# Side-chain chemistry of a minibinder against a Deinococcus HD-GYP protein

The site on this HD-GYP domain-containing protein from Deinococcus mixes aromatic rings and prolines with charged side chains and exposed loop backbone. A binder has to cover the nonpolar patches without burying polar groups that lack a partner. All structures and changes in binding described here are predicted, not measured.

Target sequence: MLLSPVPLTGLLSSLTPELREHGERVAYLCQEVGLALGLSPQHLDDLRVAAWLHDLGKQDLSSEMLAKTGPLTPEEWAQIRRHPELGVHRARAVPGLSAGVLAAILSHHERWDGGGYPQGLRGHEIPRLARIIAVCDVYDALRSARVYKPVWTPAAALAEVRRGGGAAFDPEVLAAFLALEWHARSSSEAP

Starting 93-residue minibinder: MKYLNDDEFFEEVNKAILRIIEEIKKRLGEPEVEVKMIPVNPSIIEVYIDVVGADKEEVLKILKEEGYIKRISLDKEGVFNLVFIGPLPKEES

Structure prediction before any mutation:
Amino acid sequence: MLLSPVPLTGLLSSLTPELREHGERVAYLCQEVGLALGLSPQHLDDLRVAAWLHDLGKQDLSSEMLAKTGPLTPEEWAQIRRHPELGVHRARAVPGLSAGVLAAILSHHERWDGGGYPQGLRGHEIPRLARIIAVCDVYDALRSARVYKPVWTPAAALAEVRRGGGAAFDPEVLAAFLALEWHARSSSEAP
Amino acid sequence: MKYLNDDEFFEEVNKAILRIIEEIKKRLGEPEVEVKMIPVNPSIIEVYIDVVGADKEEVLKILKEEGYIKRISLDKEGVFNLVFIGPLPKEES
């Protein structure tokens, strides 16, 4: 074993507040989509854990690189693209995490059309849990308040997510996500 | 593939930012320009541009010439916030 074992609760508490809150919001969205898609209780549990941890590898990225001014170089972009793999490396320290959780962390930036990373998987080659996280991650990114941008309305965010169907997103997952009509729901668990 | 992949999307945003910086310097007398690029996720890149001492209306005109920007906003600190959202369609070469 390359890393000492770590309990899941310890790994979660090691996340920055920003990453932890993002993961919790994505996990909430994923739970609703997973229920709509009929995932088993075990797969829903795996989905929740994978959503909590999907950005874990961002903590390995250089804070100086993330804070730099100017356009990112191809080399810096390549470093950012490694966070799914870095996240899997860290998550492997947790005894008993399912292969499904690790696969979802690795593949959450794969695109349905094969245009994503790290492996360039396409279609059903992409783990189902990763396909669910991909939709919810983009929606949360648009809906989250940040100092430097206005919050997108649910309707505007849904329109952008809808445009990703068949390119970035699995159409079946996207349809389930859209059917939940997020614009009519309370966002009490999201900022 | 009908749309740019994530690497191609990133490169097109970079090119757009470089064009913006070049036009700002050319039209506005070489002001100090600070740019920060934040790839929020593979489909969303946010860019901050602070053009020190420049007329914000002139900067906005330059930004609006760029066809890839999904949203432009100006914060209370005088910094422009640009949002690029993929996937972008592939263009015929």

Each step edits the binder and is compared with the incumbent, the best design so far.

## Strand contacts and the N-terminal loop

Step 1. Taken together, M37->L and R71->M are predicted to make the binder hold the target less tightly than the starting design does. On strand 1, L37 keeps target L72 but loses P71. On strand 3, M71 adds target P150 to its contact with W152, while binder E46 loses its salt bridge to target K149. The losses appear to outweigh the new packing.

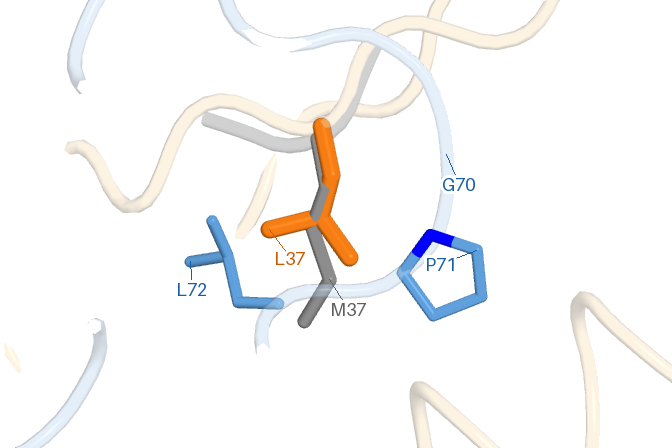
M37->L beside target G70, P71 and L72, with the old side chain gray, the new one orange and target residues blue. These views use one predicted model apiece and draw its polar contacts as dashes; the description keeps to bonds found in a majority of the models.

Step 2. Were the binder to take on K36->Y and N41->Y, the predicted result would be a large loss of binding. In the incumbent's strand 1, K36 rests against target A67, and N41 grazes target H109, D137, V138 and A141. The variant cannot be placed reliably on the target, so no contacts explain the loss.

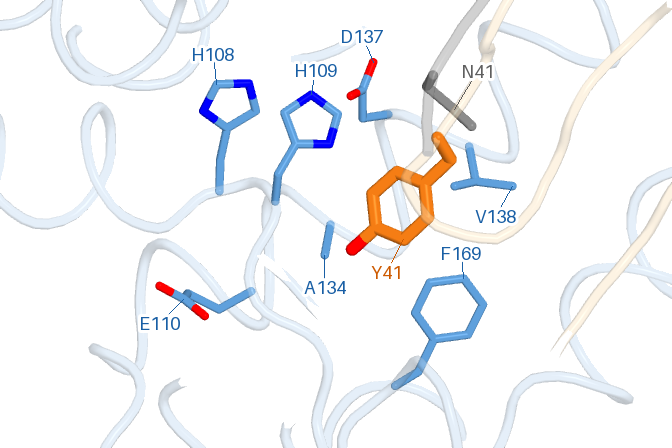
N41->Y among target H108, H109, D137 and V138.

Step 3. The L4->M, I44->L mutant is classed as affinity-reducing in the prediction. Loop residue 4 keeps its backbone hydrogen bond to target R111, and residue 44 on strand 2 still meets target L142. These unchanged contacts leave the decline unexplained.

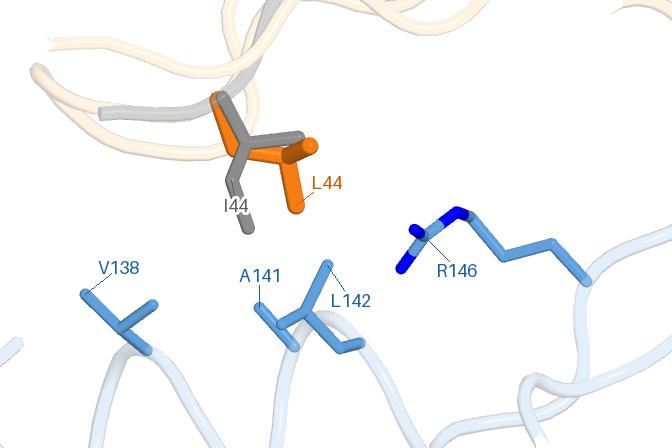
I44->L near target V138, A141, L142 and R146.

Step 4. If the binder undergoes N5->S, E46->N and V83->E, the complex is expected to form more readily. On strand 4, V83 only brushes target W152, whereas E83 hydrogen-bonds to it and lies against target K149. A carboxylate suits an indole NH beside a lysine, which may offset the salt bridges to target R146 and K149 that N46 gives up. S5 retains the contact with target G115. All three edits enter the incumbent.

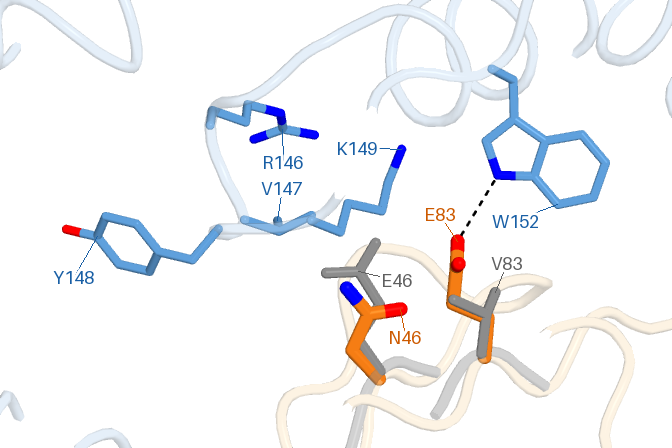
E46->N and V83->E with target R146, K149 and W152.

Step 5. Once K36->L and G86->D are made, the modelled interaction is severely undermined. Beforehand, K36 touches target A67 and the backbone of loop residue G86 hydrogen-bonds to target R163; afterwards, no dependable binding geometry emerges. The loop may need glycine's flexibility, but the edits cannot be separated.

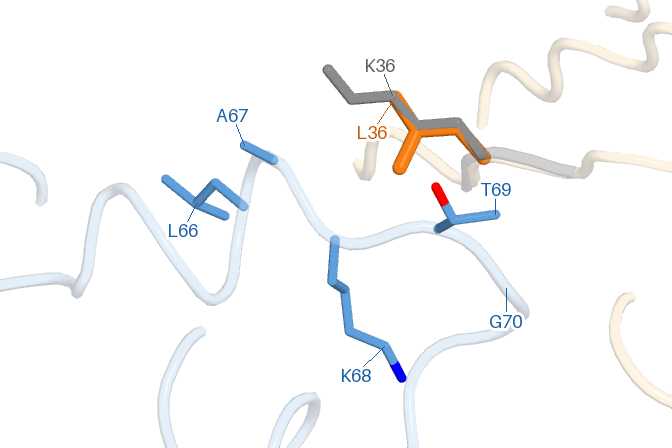
K36->L, laid onto the earlier design's pose, beside target L66 through G70.

Step 6. For the S5->Y, M37->R variant, predicted affinity declines sharply. The incumbent sets S5 against target G115 and M37 against target P71 and L72. The variant's placement is uncertain, so crowding at the glycine and an unpartnered charge on the nonpolar pair are only possible causes.

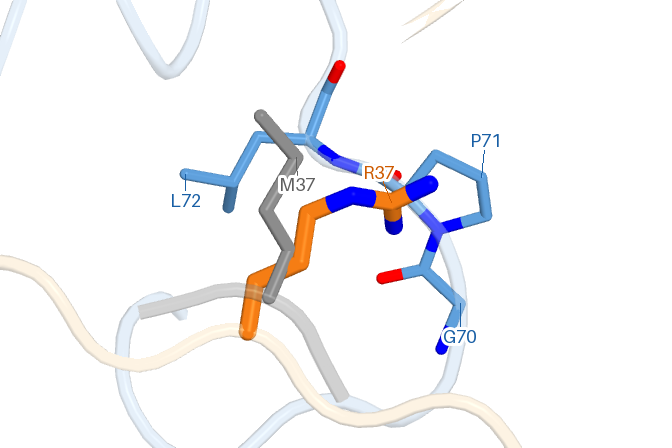
M37->R, laid onto the earlier design's pose, near target G70, P71 and L72.

## Strand 2, its neighbours and helix 1

Step 7. The variant with K36->P and Y48->W is predicted to bind less tightly than the incumbent. On strand 2, W48 still lies against target Y148, and its hydrogen bond moves from the backbone of target V147 to that of Y148. P36 gives up target A67, and binder P39 loses target W77. Proline lacks a backbone NH and may distort strand 1.

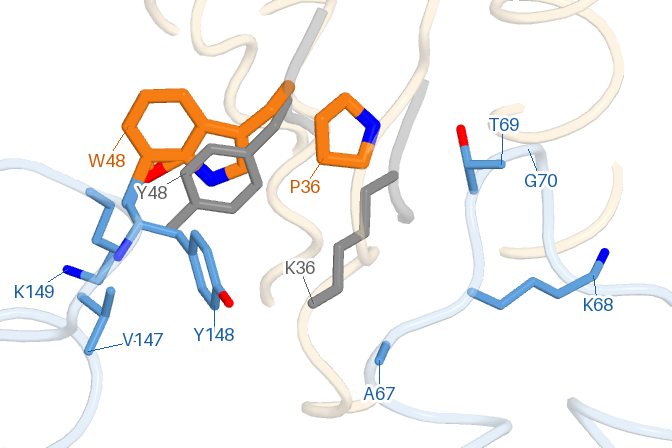
Y48->W and K36->P with target A67 through G70 and V147 through K149.

Step 8. Adopting N41->Y and N46->M would bring a predicted loss of binding. Both larger side chains make fuller contact, Y41 with target H109, D137 and V138, and M46 with target K149. However, binder V40 loses its backbone hydrogen bond to target K58, and binder S73 leaves target P150. The added bulk may unseat neighbouring residues.

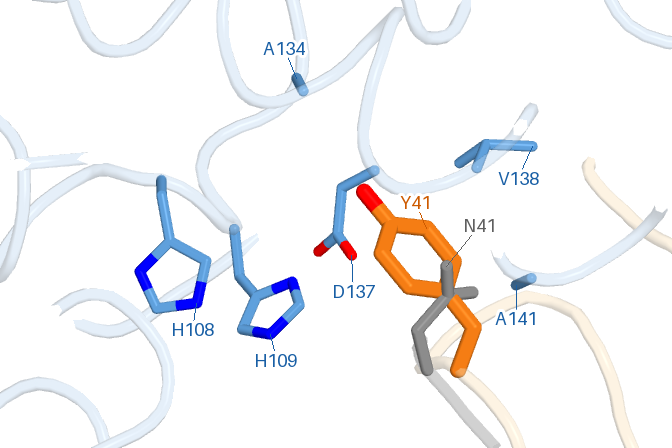
N41->Y beside target H109, D137, V138 and A141.

Step 9. The M1->L, F10->R, E11->Q mutant is computed to be affinity-reducing. On helix 1, F10 covers target L72, T73 and W77. Of these, R10 keeps only W77, and it brings a positive charge close to target R81, a plausible source of repulsion. Binder D7 also loses its hydrogen bond to target W77, L1 leaves target G115, and Q11 has no lasting contact.

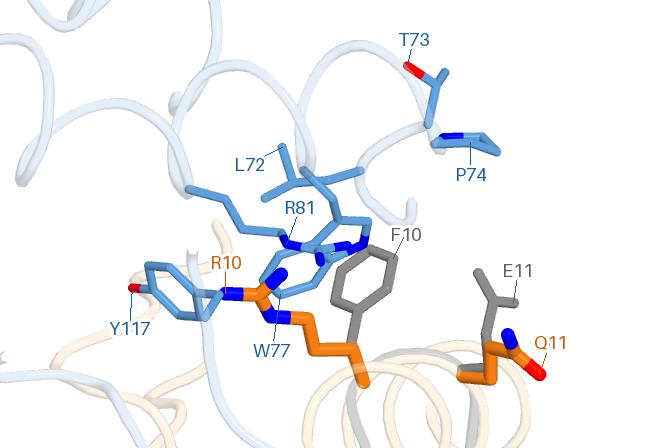
F10->R and E11->Q near target L72, P74, W77 and R81.

Step 10. With I44->M, N46->Q and E83->D, the complex is expected to form far less readily. Yet M44 adds target A141 to L142, Q46 reaches target K149, and D83 forms a salt bridge with that lysine while keeping the hydrogen bond to target W152. The contacts look richer and do not account for the loss.

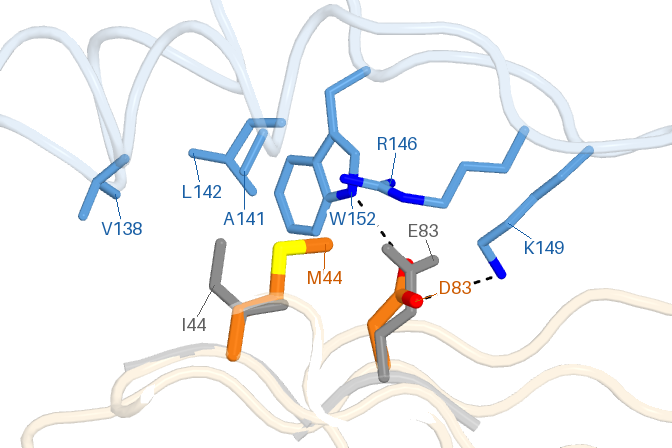
I44->M and E83->D with target A141, L142, K149 and W152.

## Around target P71 and L72

Step 11. Once L18->Y and M37->Q are made, the modelled interaction is strengthened. L18 on helix 1 has no lasting target contact, but Y18 reaches target P71, and aromatic rings generally sit well on proline. Q37 stays against target L72 and hydrogen-bonds to its backbone, using an amide that methionine lacks. Binder N41 also gains a hydrogen bond to target D137. Both edits are carried forward, their separate contributions unknown.

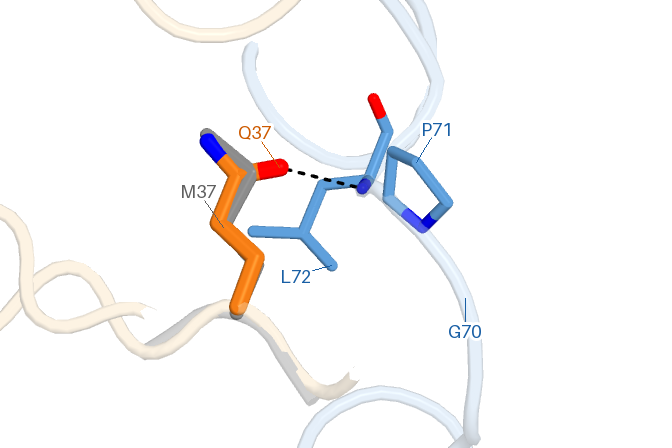
M37->Q beside target G70, P71 and L72.

Step 12. For the L4->E, Y18->F variant, computed affinity falls steeply. F18 still meets target P71, but E4 loses the backbone hydrogen bond to target R111. Binder S5 leaves target G115, and binder D6 switches its salt bridge from target R111 to R81. This suggests a displaced N-terminal loop, although the missing hydroxyl could also matter.

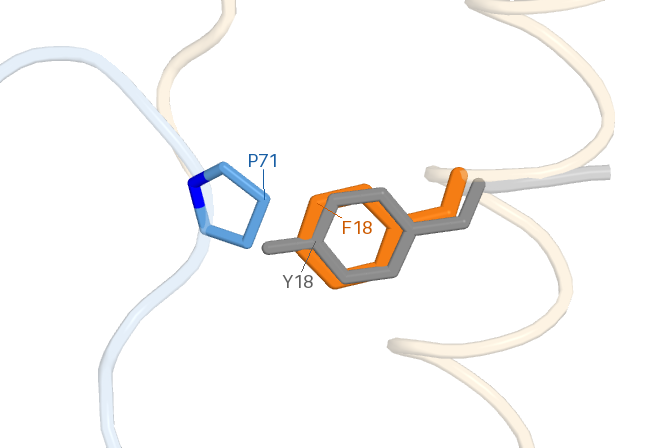
Y18->F next to target P71.

Step 13. A binder carrying Y18->W, P39->K and E83->L is expected to bind far less tightly than the incumbent. P39 on strand 1 nestles against target L72 and I80, whereas K39 forms a salt bridge with target E18. The binder shifts, and its Q37 loses target L72. W18 retains target P71, and L83 touches target W152 without the hydrogen bond. The new ion pair may come at the cost of the original seating.

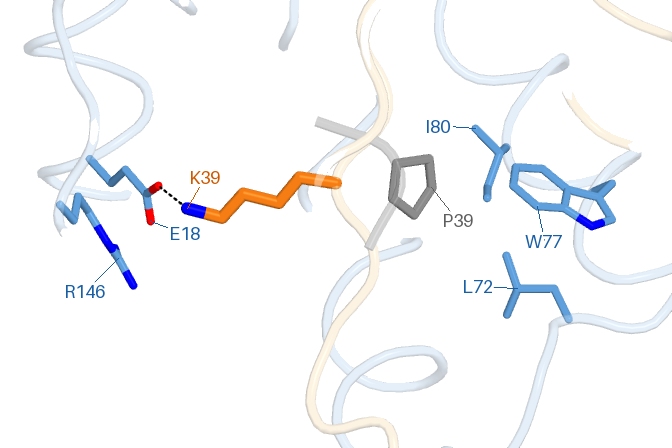
P39->K with target E18, L72, W77 and I80.

## The target's R146–W152 loop and other contact patches

Step 14. Were Y18->L and R71->K introduced, a loss of binding would be expected. L18 no longer reaches target P71. K71 stays on target W152 and escapes the like charge of target K149, but loses arginine's packing with target P150 and the hydrogen bond to its backbone. Losing either proline contact could explain the decline.

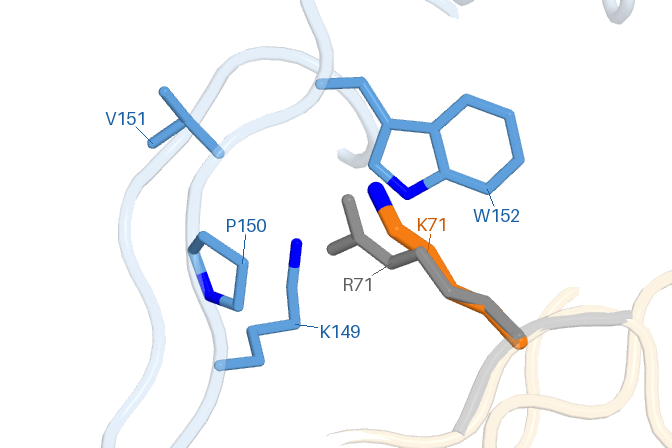
R71->K near target K149, P150, V151 and W152.

Step 15. The K36->R, Y48->D, S73->A mutant is predicted to be roughly affinity-neutral. Contacts with target A67, Y148 and P150, respectively, all become marginal, while binder I44 gains target A141. The original side chains may contribute little, or the effects may cancel. The incumbent stays.

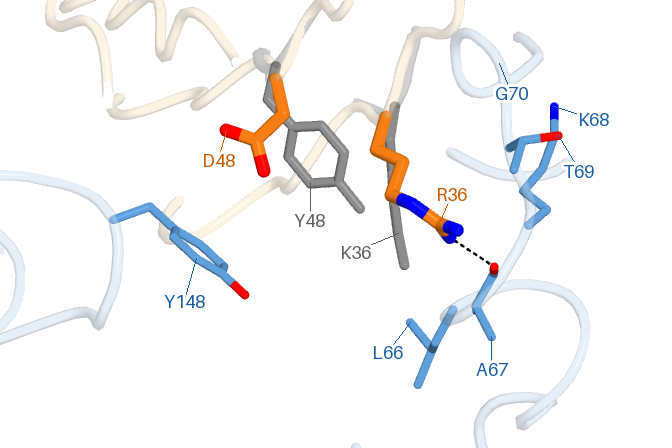
K36->R and Y48->D with target A67, K68, G70 and Y148.

Step 16. If the binder undergoes N46->E and Y48->V, the complex is predicted to form more readily. N46 merely skims target K149, whereas the restored E46 lies against target R146 and K149 and forms a salt bridge with the arginine. The smaller V48, a good strand former, still contacts target Y148. Matching this basic loop with an acid plausibly helps, and both edits join the incumbent.

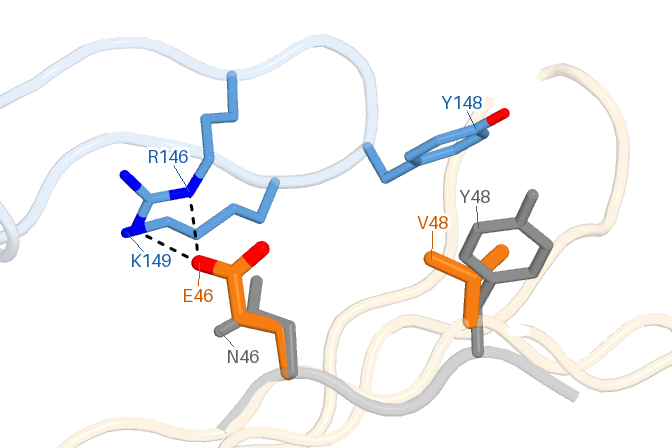
N46->E and Y48->V beside target R146, Y148 and K149.

Step 17. With D6->F and Q37->F in place, the modelled interaction is undermined. F6 keeps the backbone hydrogen bond to target G115 and touches target Y117, but forfeits the salt bridge to target R111. F37 covers target P71 and L72 without glutamine's hydrogen bond. The rings apparently fail to repay the polar interactions they replace.

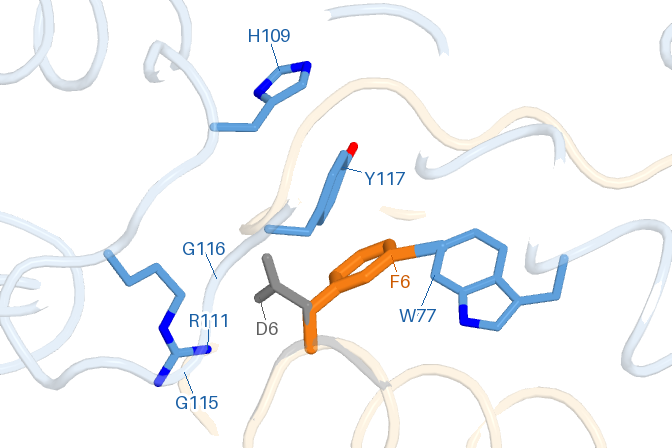
D6->F among target W77, R111, G115 and Y117.

Step 18. For the S43->P, I44->V, N81->Y variant, predicted affinity declines. Loop residue P43 gains target V138, but the shorter V44 scarcely reaches target L142. On strand 4, Y81 keeps target Y148 and loses K149, while binder V40 and E46 lose their packing against target R146. This looser fit may outweigh new hydrogen bonds from binder N41 to target D55 and K58.

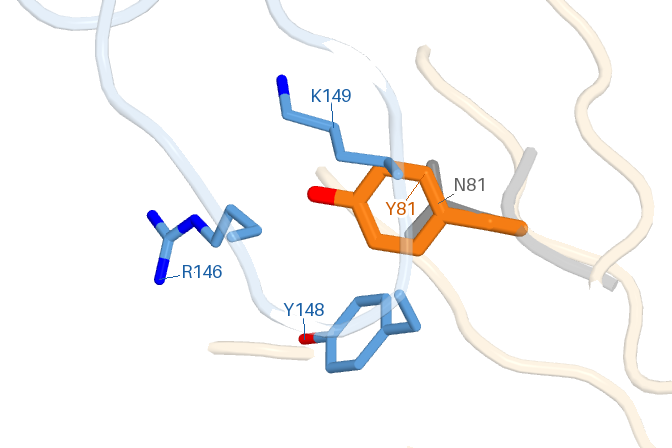
N81->Y near target R146, Y148 and K149.

## The whole interface

The best design is the incumbent from step 16, predicted to bind far better than the start. It carries N5->S, L18->Y, M37->Q, Y48->V and V83->E, with position 46 back at glutamate.

Final sequence: MKYLSDDEFFEEVNKAIYRIIEEIKKRLGEPEVEVKQIPVNPSIIEVVIDVVGADKEEVLKILKEEGYIKRISLDKEGVFNLEFIGPLPKEES

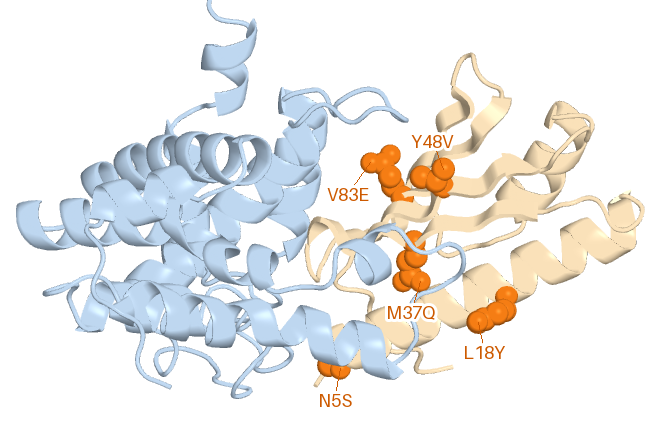
The final complex, with the target pale blue, the binder pale orange and side chains that differ from the start as orange spheres.

The predictions favor a binder that pairs nonpolar packing with well-placed polar groups, although every step combines edits and preferences at single positions remain inferences. Around target P71, L72, W77 and I80, they favor aromatic F10 and Y18, compact P39, and a glutamine at 37 that both packs and bonds to target backbone. Along the target's R146–W152 loop, they favor glutamates at binder 46 and 83 and arginine at 71, with isoleucine at 44 against nearby target L142. Valine suffices at 48. Near the binder's N-terminus, they favor keeping L4, a small residue at 5, and the acids D6 and D7 opposite target R111 and R81.

They disfavor designs with positive charge at binder 10, 37 or 39, a bulky ring at 41, or nonpolar replacements for the polar groups at 6, 37, 71 and 83. Extra contacts alone do not signal better predicted binding, particularly when established hydrogen bonds and salt bridges are lost to make them.